Redesigning a nanobody against a bacterial fimbrial protein, one mutant at a time

Our target is a fimbrial protein from Xylella fastidiosa, possibly just one domain of it.
The target sequence: MSVAEADQGLISVRIDATQDKSMLPGVLGITPATDAASNVGIELVDVLNGNEHKIVFGQAIALGRTPVNASSTLQLPMRGRYIQTQTGKVGPGTANGTATFTVEYQ
The starting nanobody: QVQLVESGGGLVQAGGSLRLSCAASGSTSSIDYTGWYRQAPGKERELVAAISSSGGSTYYADSVKGRFTISRDNAKNTVYLQMNSLKPEDTAVYYCAALTKNYPRLYWGQGTQVTVSS

The predicted pose of the binder on its target:
Amino acid sequence: MSVAEADQGLISVRIDATQDKSMLPGVLGITPATDAASNVGIELVDVLNGNEHKIVFGQAIALGRTPVNASSTLQLPMRGRYIQTQTGKVGPGTANGTATFTVEYQ
Amino acid sequence: QVQLVESGGGLVQAGGSLRLSCAASGSTSSIDYTGWYRQAPGKERELVAAISSSGGSTYYADSVKGRFTISRDNAKNTVYLQMNSLKPEDTAVYYCAALTKNYPRLYWGQGTQVTVSS
Repeated sequence: MSVAEADQGLISVRIDATQDKSMLPGVLGITPATDAASNVGIELVDVLNGNEHKIVFGQAIALGRTPVNASSTLQLPMRGRYIQTQTGKVGPGTANGTATFTVEYQ
Repeated sequence: QVQLVESGGGLVQAGGSLRLSCAASGSTSSIDYTGWYRQAPGKERELVAAISSSGGSTYYADSVKGRFTISRDNAKNTVYLQMNSLKPEDTAVYYCAALTKNYPRLYWGQGTQVTVSS
């Protein structure tokens, strides 16, 4: 163990993105364009502890505490995937998305 | 900027009923859909029901069809979830969320606990 636990700060990450209109949690909407794909969104998940968890946009994910007098690395493994968001045919086109993450220290 | 306040959660026996309320304030004219979600411990948050701002379109998850009813009162800017024939598997924290029309984003309430005892 590094220093005493009283010398540690909590690190968390909040992810924000444009929400797909299907209202599925963790599914970001693709960027509008004349050549954009239809009926598709981008699902974001974290893979903490080896299991996928859907991202809830706007809510913080705790990563852990770090020692104040030693460098350390905290990781948030993630996957993104395309999913069909409506029944029917997925339309061809571009399918780009943007998410913003904010690191919070307490 | 949309603020949501849920109420109506509590403890109920299986077979019982509860009505959840979600009061919206702020830029309420920007709301396109309002939905109820739930998240049990160790489970993913899932969409349970949703209603359009006009009230003309509704959605229900298969697990709650026929038992839950979503409705709205436009004068109060409030969306309700009537939950009937409750089962222990309905136990979860229930969250209200609003999807905005332009630049779509979900705004979340604080959550209300629903516990269904067997």
Every structure here, and every change in binding, comes from computation; nothing was measured at the bench.

We begin with L106I. Each mutant is built on the baseline, meaning the best design so far, and replaces it only if it is predicted to bind better. Leu106 sits in the binder's CDR3, packed against the target's Gln19. Predicted affinity for the target after L106I: reduced. The baseline stays. The model doesn't settle on a placement for Ile106, so we have no new contacts to read. Leucine and isoleucine are equally greasy and equal in size, so if there is a reason, it probably lies in side-chain shape.

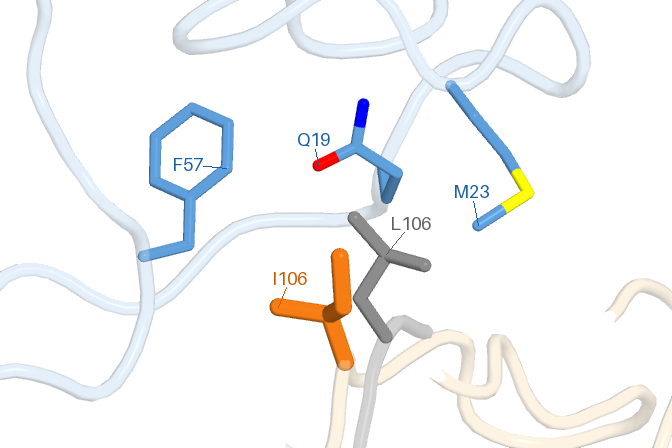
Close-up of L106I, with the old side chain in gray, the new one in orange, and the target's Gln19, Met23 and Phe57 in blue. Here and below, any dashes link polar atoms that lie close in one sampled model; only those that persist from model to model count as bonds in the text.

Let's talk about Y33F/L99V/P104M. In the baseline, Tyr33 in CDR1 packs on the target's Met23. Leu99 in CDR3 lies against Gln19, Lys21 and Met23. Pro104, also in CDR3, packs on Thr18 and Lys21 and shares a backbone-to-backbone hydrogen bond with Gln19. The triple mutant is predicted to hurt binding to the target, and the baseline is kept. None of the three new side chains gets a trustworthy placement. Valine is smaller than leucine and may fill less space, but with three mutations made together, we can't assign the loss to any one of them.

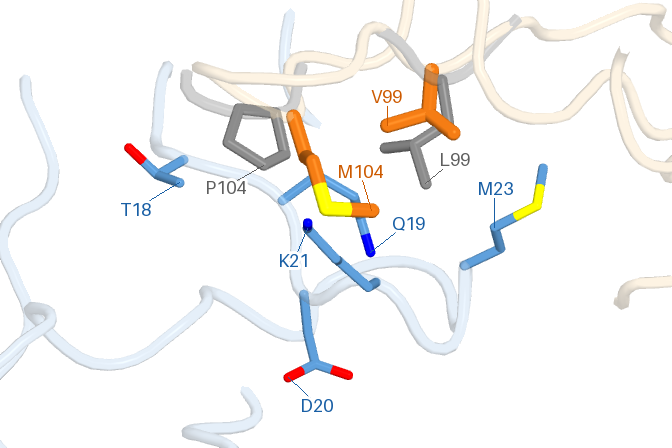
Close-up of L99V and P104M, the variant laid onto the earlier design's pose, with the target's Thr18, Gln19, Asp20, Lys21 and Met23.

Next is L99I, on its own. This is the same Leu99, in the middle of CDR3, resting on the target's Gln19, Lys21 and Met23. L99I vs. the baseline: predicted weaker. So Leu99 stays for now. Again, the new side chain isn't placed with confidence. The swap keeps the size and the greasy character and changes only the branching, so a poorer fit in this particular setting is a fair guess, and no more than that.

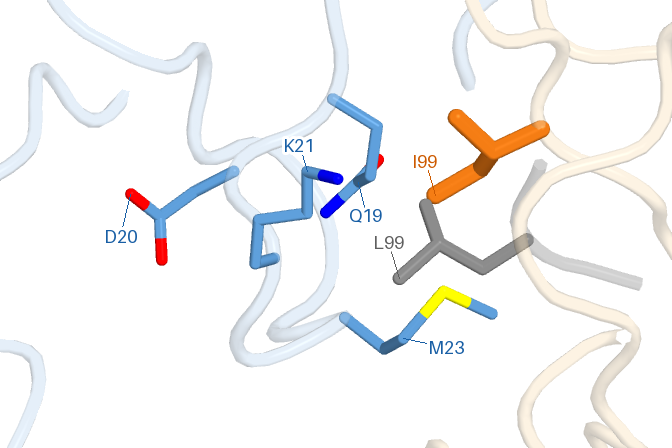
Close-up of L99I, with the target's Gln19, Asp20, Lys21 and Met23.

Now to CDR1 and Y33K. Tyr33 packs its ring on the target's Met23. Lysine gives up that ring for a long, flexible chain with a positive charge at its tip. It seems that the Y33K variant binds the target more strongly than the baseline, by prediction, so it becomes the new baseline. Lys33 still packs on Met23, and its side chain now also makes a hydrogen bond to the backbone of Lys21. Elsewhere, the binder's Leu47 comes to rest on Met23. A likely reason is that lysine does two jobs: its chain covers the methionine while its polar end finds a partner.

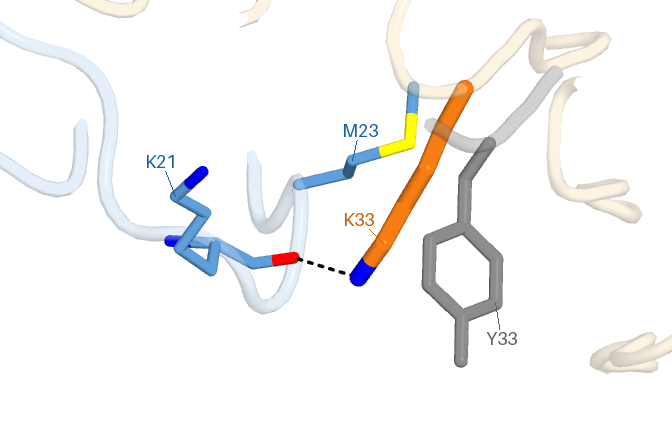
Close-up of Y33K, with the target's Lys21 and Met23.

With Lys33 in place, we turn to P104T. In this baseline, CDR3's Pro104 packs on the target's Thr18 and keeps its backbone-to-backbone hydrogen bond with Gln19. Swap in P104T and the binder ends up, by prediction, a much weaker binder. The baseline holds. Thr104 makes only slight contact with Ala17, and the damage spreads: Arg105 loses its salt bridge with the target's Asp16, and Leu106 comes away from Gln19. Proline is unusually rigid, so it may help to hold this stretch of CDR3 in shape.

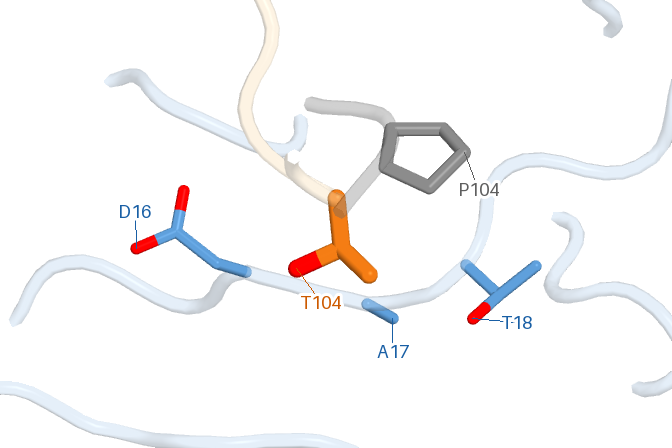
Close-up of P104T, the old binder laid onto the new pose, with the target's Asp16, Ala17 and Thr18.

The next mutation, A50H, is in CDR2. Ala50 is small and only grazes the target's Met23. A50H within the binding region of the binder is predicted to favor binding to the target, and it is carried forward into the baseline. His50 now packs properly on Met23. The simplest inference is size: the larger, aromatic histidine reaches a methionine that alanine could hardly touch.

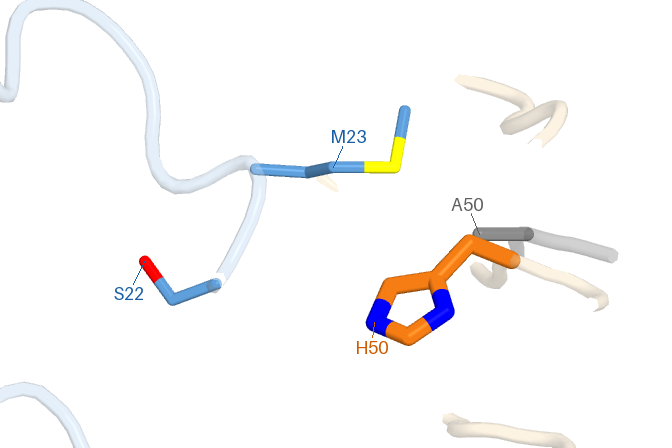
Close-up of A50H, with the target's Ser22 and Met23.

What about a much bigger side chain at position 99? L99W puts a tryptophan where Leu99 packs on the target's Gln19, Lys21 and Met23. Predicted affinity for the target after L99W: sharply reduced. Leucine remains in the baseline. Curiously, Trp99 keeps all of that packing and adds a side-chain hydrogen bond to the backbone of Gln19. What disappears is farther off, where the binder's Trp108 loses its hydrogen bond to the backbone of Phe57. Perhaps the extra bulk nudges the binder out of its best position, though that one lost bond may not account for so large a drop.

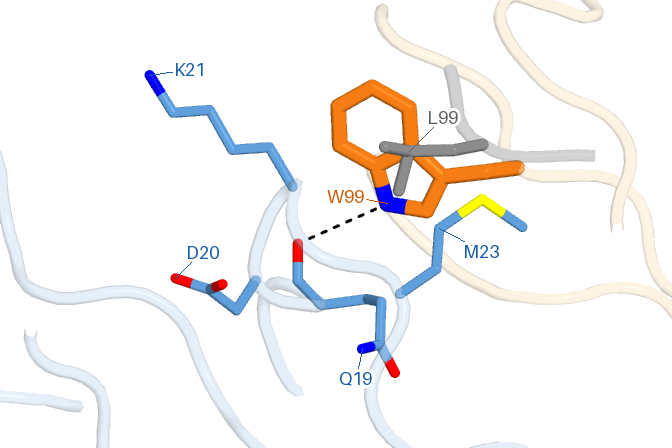
Close-up of L99W, with the target's Gln19, Asp20, Lys21 and Met23.

Let's talk about D32E/A97N/L99F. Asp32 in CDR1 has a slight contact with the target's Lys21, and Ala97 in CDR3 has a slight one with Met23. Leu99 is the well-packed residue of the three. Together, these mutations are predicted to hurt binding to the target badly, and the baseline is unchanged. No new side chain is placed reliably. Asparagine and phenylalanine both add bulk close to Met23, and crowding there is plausible, but the mutant can't tell us which mutation matters most.

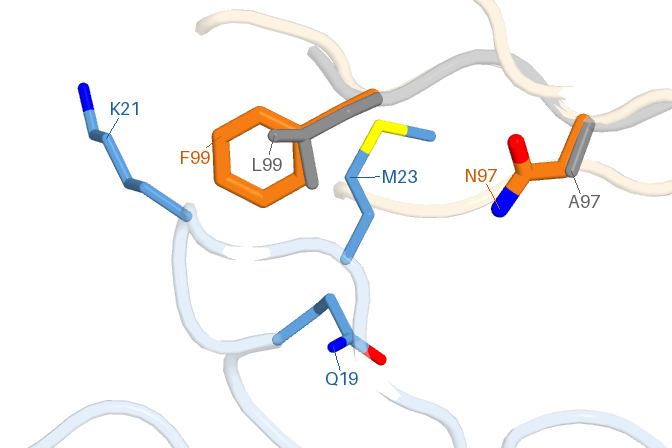
Close-up of A97N and L99F, the variant laid onto the earlier design's pose, with the target's Gln19, Lys21 and Met23.

Here is another CDR3 triple, L99I/R105K/L106I. Leu99 packs on the target's Gln19, Lys21 and Met23, Arg105 forms a salt bridge with Asp16, and Leu106 packs on Gln19. L99I/R105K/L106I vs. the baseline: predicted stronger. All three mutations join the new baseline. Ile99 keeps every one of leucine's contacts. Ile106 holds Gln19 and adds Phe57. Lys105 has no lasting contact, so the salt bridge is gone. Meanwhile, His50 gains a side-chain hydrogen bond to the backbone of Ser22, and Pro104 packs on Lys21. Both isoleucines looked unfavorable when tried singly, in earlier baselines. The added greasy packing at Phe57 may help, but the credit belongs to the set.

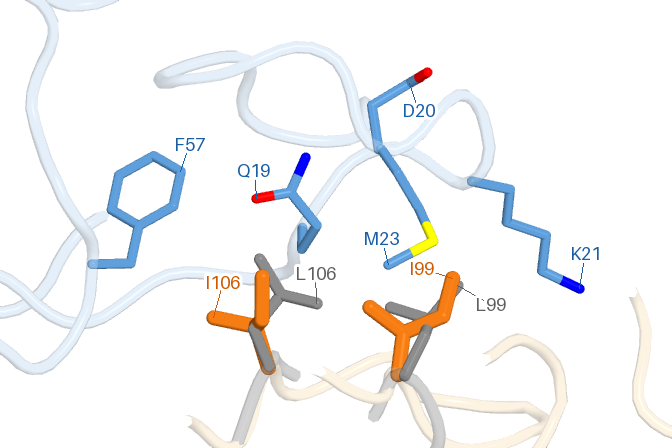
Close-up of L99I and L106I, with the target's Gln19, Asp20, Lys21, Met23 and Phe57.

Back in CDR1, we try G35D. Gly35 has no side chain, and it only brushes the target's Met23. It seems that the G35D variant binds the target far less strongly than the baseline, at least by prediction, so Gly35 stays. The model gives no dependable position for Asp35. Any side chain here needs room that glycine never used, and a charged one has little to gain beside a greasy methionine.

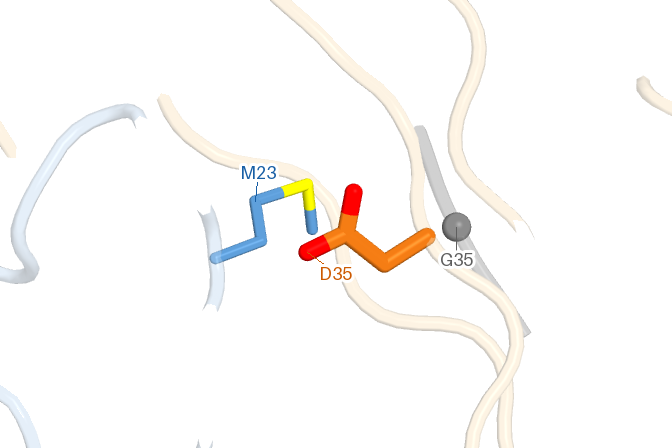
Close-up of G35D, the variant laid onto the earlier design's pose, with the target's Met23.

Y103L takes us to CDR3 again, where Tyr103 makes slight contact with the target's Thr18. Swap in Y103L and the binder ends up, by prediction, binding just like the baseline, which we leave as it is. Leu103 turns up packed on Pro32 of the target instead. One greasy contact has replaced a marginal one, and the likely reading is that neither contributes much.

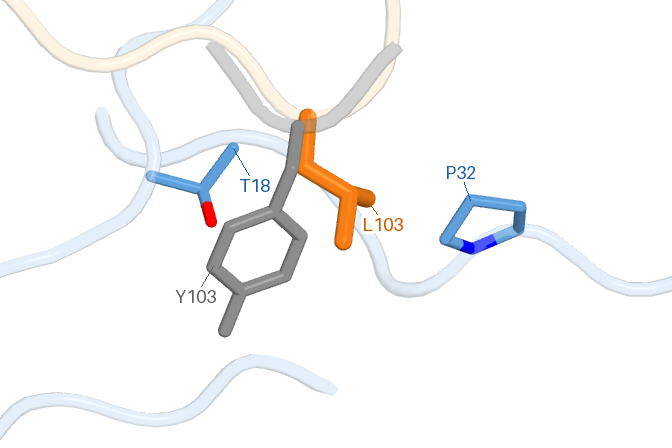
Close-up of Y103L, with the target's Thr18 and Pro32.

The next mutant is I99L/P104D/I106F. Ile99 packs on the target's Gln19, Lys21 and Met23, and Ile106 on Gln19 and Phe57. Pro104 covers Thr18 and Lys21 and has its backbone bond with Gln19. I99L/P104D/I106F within the binding region of the binder is predicted to strongly disfavor binding to the target. The baseline survives. Leu99 loses Lys21, Phe106 trades Phe57 for Met23, and Asp104 merely skims Ala17 and Thr18. Tyr103 picks up a backbone-to-backbone bond with Gln19 and packing on Lys21, while Tyr37 loses its packing on Met23. Charged aspartate is a poor stand-in for proline's greasy surface, which may be part of the story.

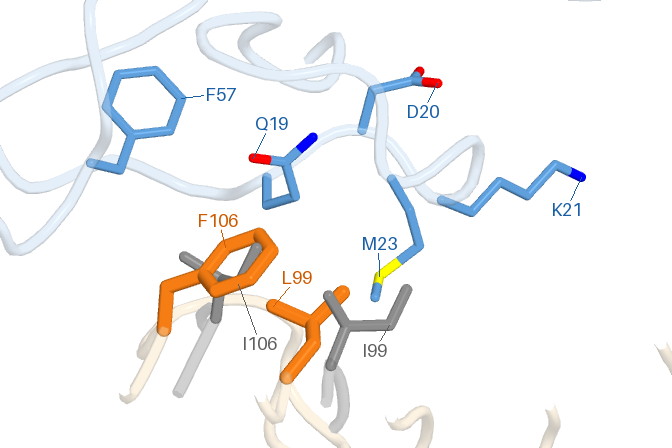
Close-up of I99L and I106F, with the target's Gln19, Asp20, Lys21, Met23 and Phe57.

Then comes I99E/Y103S/P104L. Ile99 and Pro104 have the contacts we just described, and Tyr103 barely meets the target's Thr18. Predicted affinity for the target after I99E/Y103S/P104L: greatly reduced. We stay with the baseline. None of the replacements has a settled placement. Glutamate swaps a greasy side chain for a charged one next to Met23, which is probably unfavorable, but the other two mutations could share the blame.

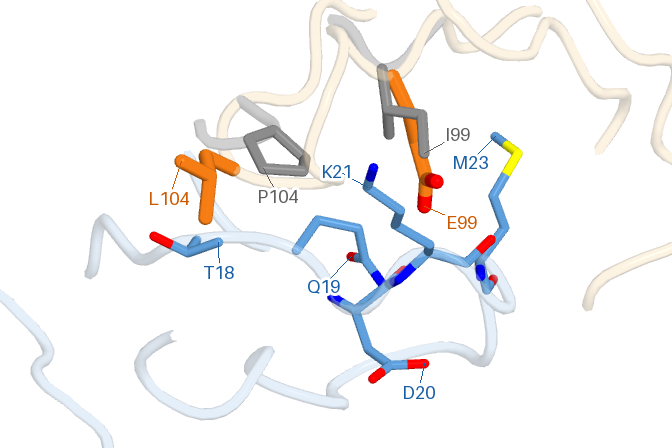
Close-up of I99E and P104L, the variant laid onto the earlier design's pose, with the target's Thr18, Gln19, Asp20, Lys21 and Met23.

Let's talk about I106Y. Ile106, near the end of CDR3, packs on the target's Gln19 and Phe57. A tyrosine there might stack on that phenylalanine, or it might simply be too big. It is predicted to hurt binding to the target severely, and isoleucine is retained. Tyr106 can't be placed with confidence, so we see no contacts that explain the drop. Too much bulk is the natural suspicion.

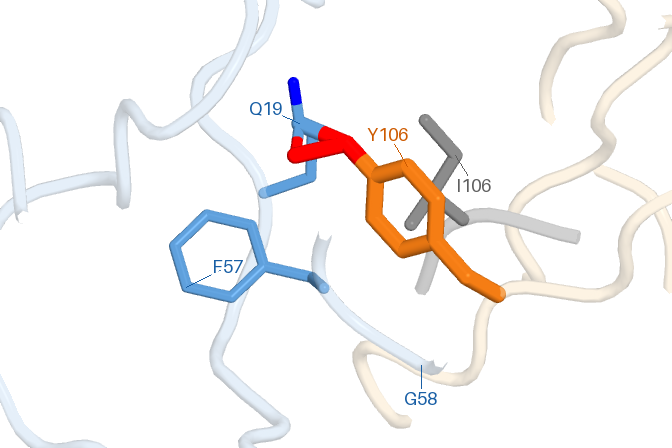
Close-up of I106Y, with the target's Gln19, Phe57 and Gly58.

Now D32E/K33M/I99L. Asp32 just touches the target's Lys21. Lys33 packs on Met23 and has its side-chain hydrogen bond to the backbone of Lys21, while Ile99 packs on Gln19, Lys21 and Met23. D32E/K33M/I99L vs. the baseline: predicted weaker. The baseline stands. Glu32 actually gains a salt bridge and packing with Lys21, and Leu99 matches isoleucine's contacts. Met33 keeps Met23 but loses the hydrogen bond, since its side chain has no charged, polar end. That loss may outweigh the new salt bridge, though the mutations weren't separated.

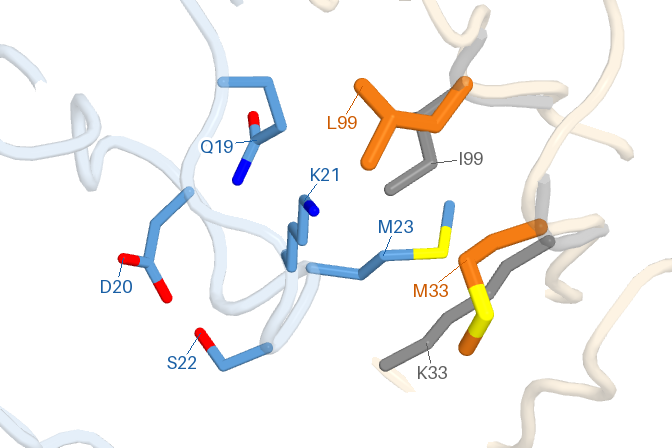
Close-up of K33M and I99L, with the target's Gln19, Asp20, Lys21, Ser22 and Met23.

With I106T we go smaller and more polar at position 106, where Ile106 packs on the target's Gln19 and Phe57. It seems that the I106T variant binds the target less strongly than the baseline, again by prediction, so Ile106 remains. Thr106 makes a side-chain hydrogen bond to the backbone of Ala17, but its packing is gone, and Pro104 loses all its contacts. There are gains: Asp32 forms a salt bridge with Lys21, Lys33 packs on Lys21, and Tyr37 hydrogen-bonds to Gln19. They don't appear to make up for the lost greasy packing.

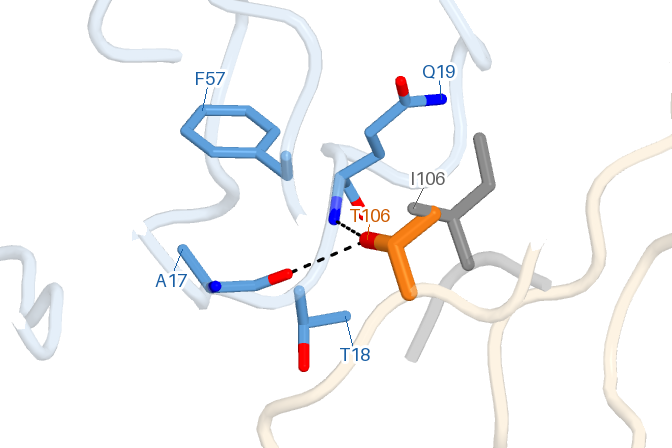
Close-up of I106T, with the target's Ala17, Thr18, Gln19 and Phe57.

Our next mutant is K33F/N102G/I106F. Lys33 and Ile106 have the contacts we've seen, and Asn102 in CDR3 has no lasting contact with the target. Swap in K33F/N102G/I106F and the binder ends up, by prediction, a far weaker binder. The baseline is untouched. The new residues have no reliable placement. Phenylalanine at 33 can't supply lysine's side-chain hydrogen bond, which is one plausible cost among three mutations.

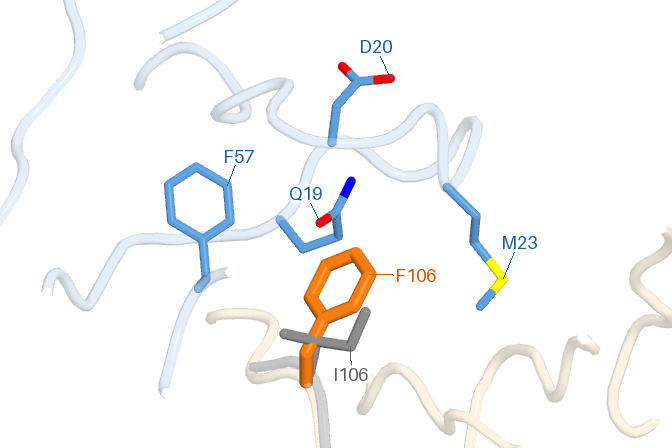
Close-up of I106F, the variant laid onto the earlier design's pose, with the target's Gln19, Asp20, Met23 and Phe57.

Finally, G35Q. Gly35 still just grazes the target's Met23, and glutamine is long and polar but uncharged. G35Q within the binding region of the binder is predicted to disfavor binding to the target, and by a wide margin. The baseline is therefore our final design. Gln35 has no trustworthy placement either. Since glutamine carries no charge, lack of room seems a likely cause.

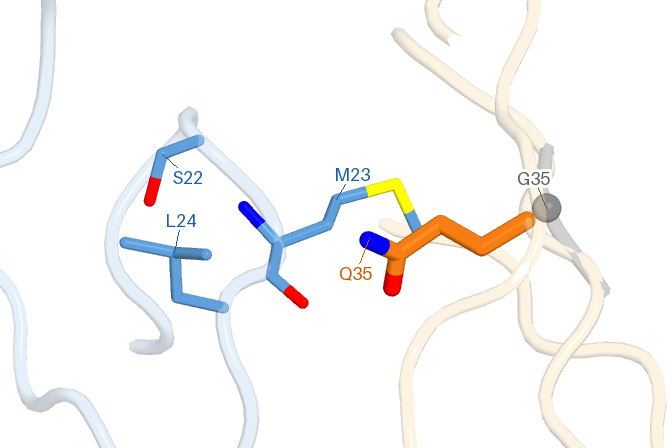
Close-up of G35Q, the variant laid onto the earlier design's pose, with the target's Ser22, Met23 and Leu24.

The best design carries Y33K, A50H, L99I, R105K and L106I. It is predicted to bind far better than the starting nanobody, through an interface modelled with moderate confidence.
The final sequence: QVQLVESGGGLVQAGGSLRLSCAASGSTSSIDKTGWYRQAPGKERELVAHISSSGGSTYYADSVKGRFTISRDNAKNTVYLQMNSLKPEDTAVYYCAAITKNYPKIYWGQGTQVTVSS

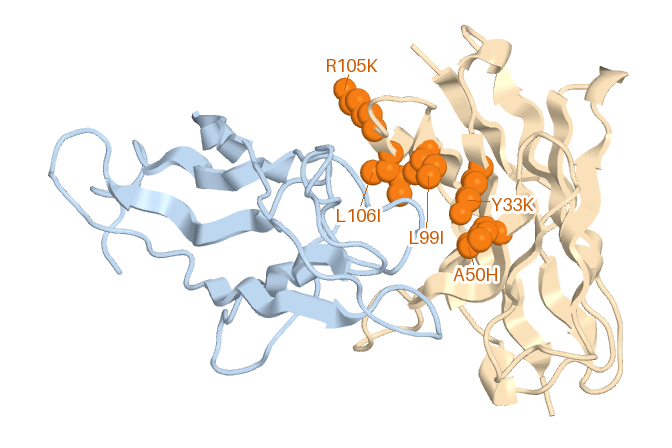
The whole final complex, with the target in pale blue, the binder in pale orange, and the side chains that differ from the start as orange spheres.

So what does this target want from a binder? The predictions favor close cover over the target's Met23, with polar groups reaching the backbone beside it. Position 33 wants a long side chain with a polar tip, and lysine does that. Position 50 wants something big enough to reach Met23, and histidine does. Position 35 should stay glycine, as both larger side chains cost a great deal.

In CDR3, position 99 wants a mid-sized greasy side chain. Tryptophan alone fares badly, and the mutants with phenylalanine or glutamate do too. Position 106 also favors a branched, greasy side chain, reaching Gln19 and Phe57; threonine and tyrosine both lose out. Isoleucine at these two positions pays off only in the set with R105K, on a later baseline, so context matters. Keep proline at 104: threonine alone is costly, and every mutant that replaces it is predicted to be weaker. Position 103 looks forgiving, at least toward leucine.

The framework residues Tyr37, Glu44, Arg45, Leu47 and Trp108 also touch the target in the final model. None was mutated here, so keeping them is the cautious choice rather than a tested one.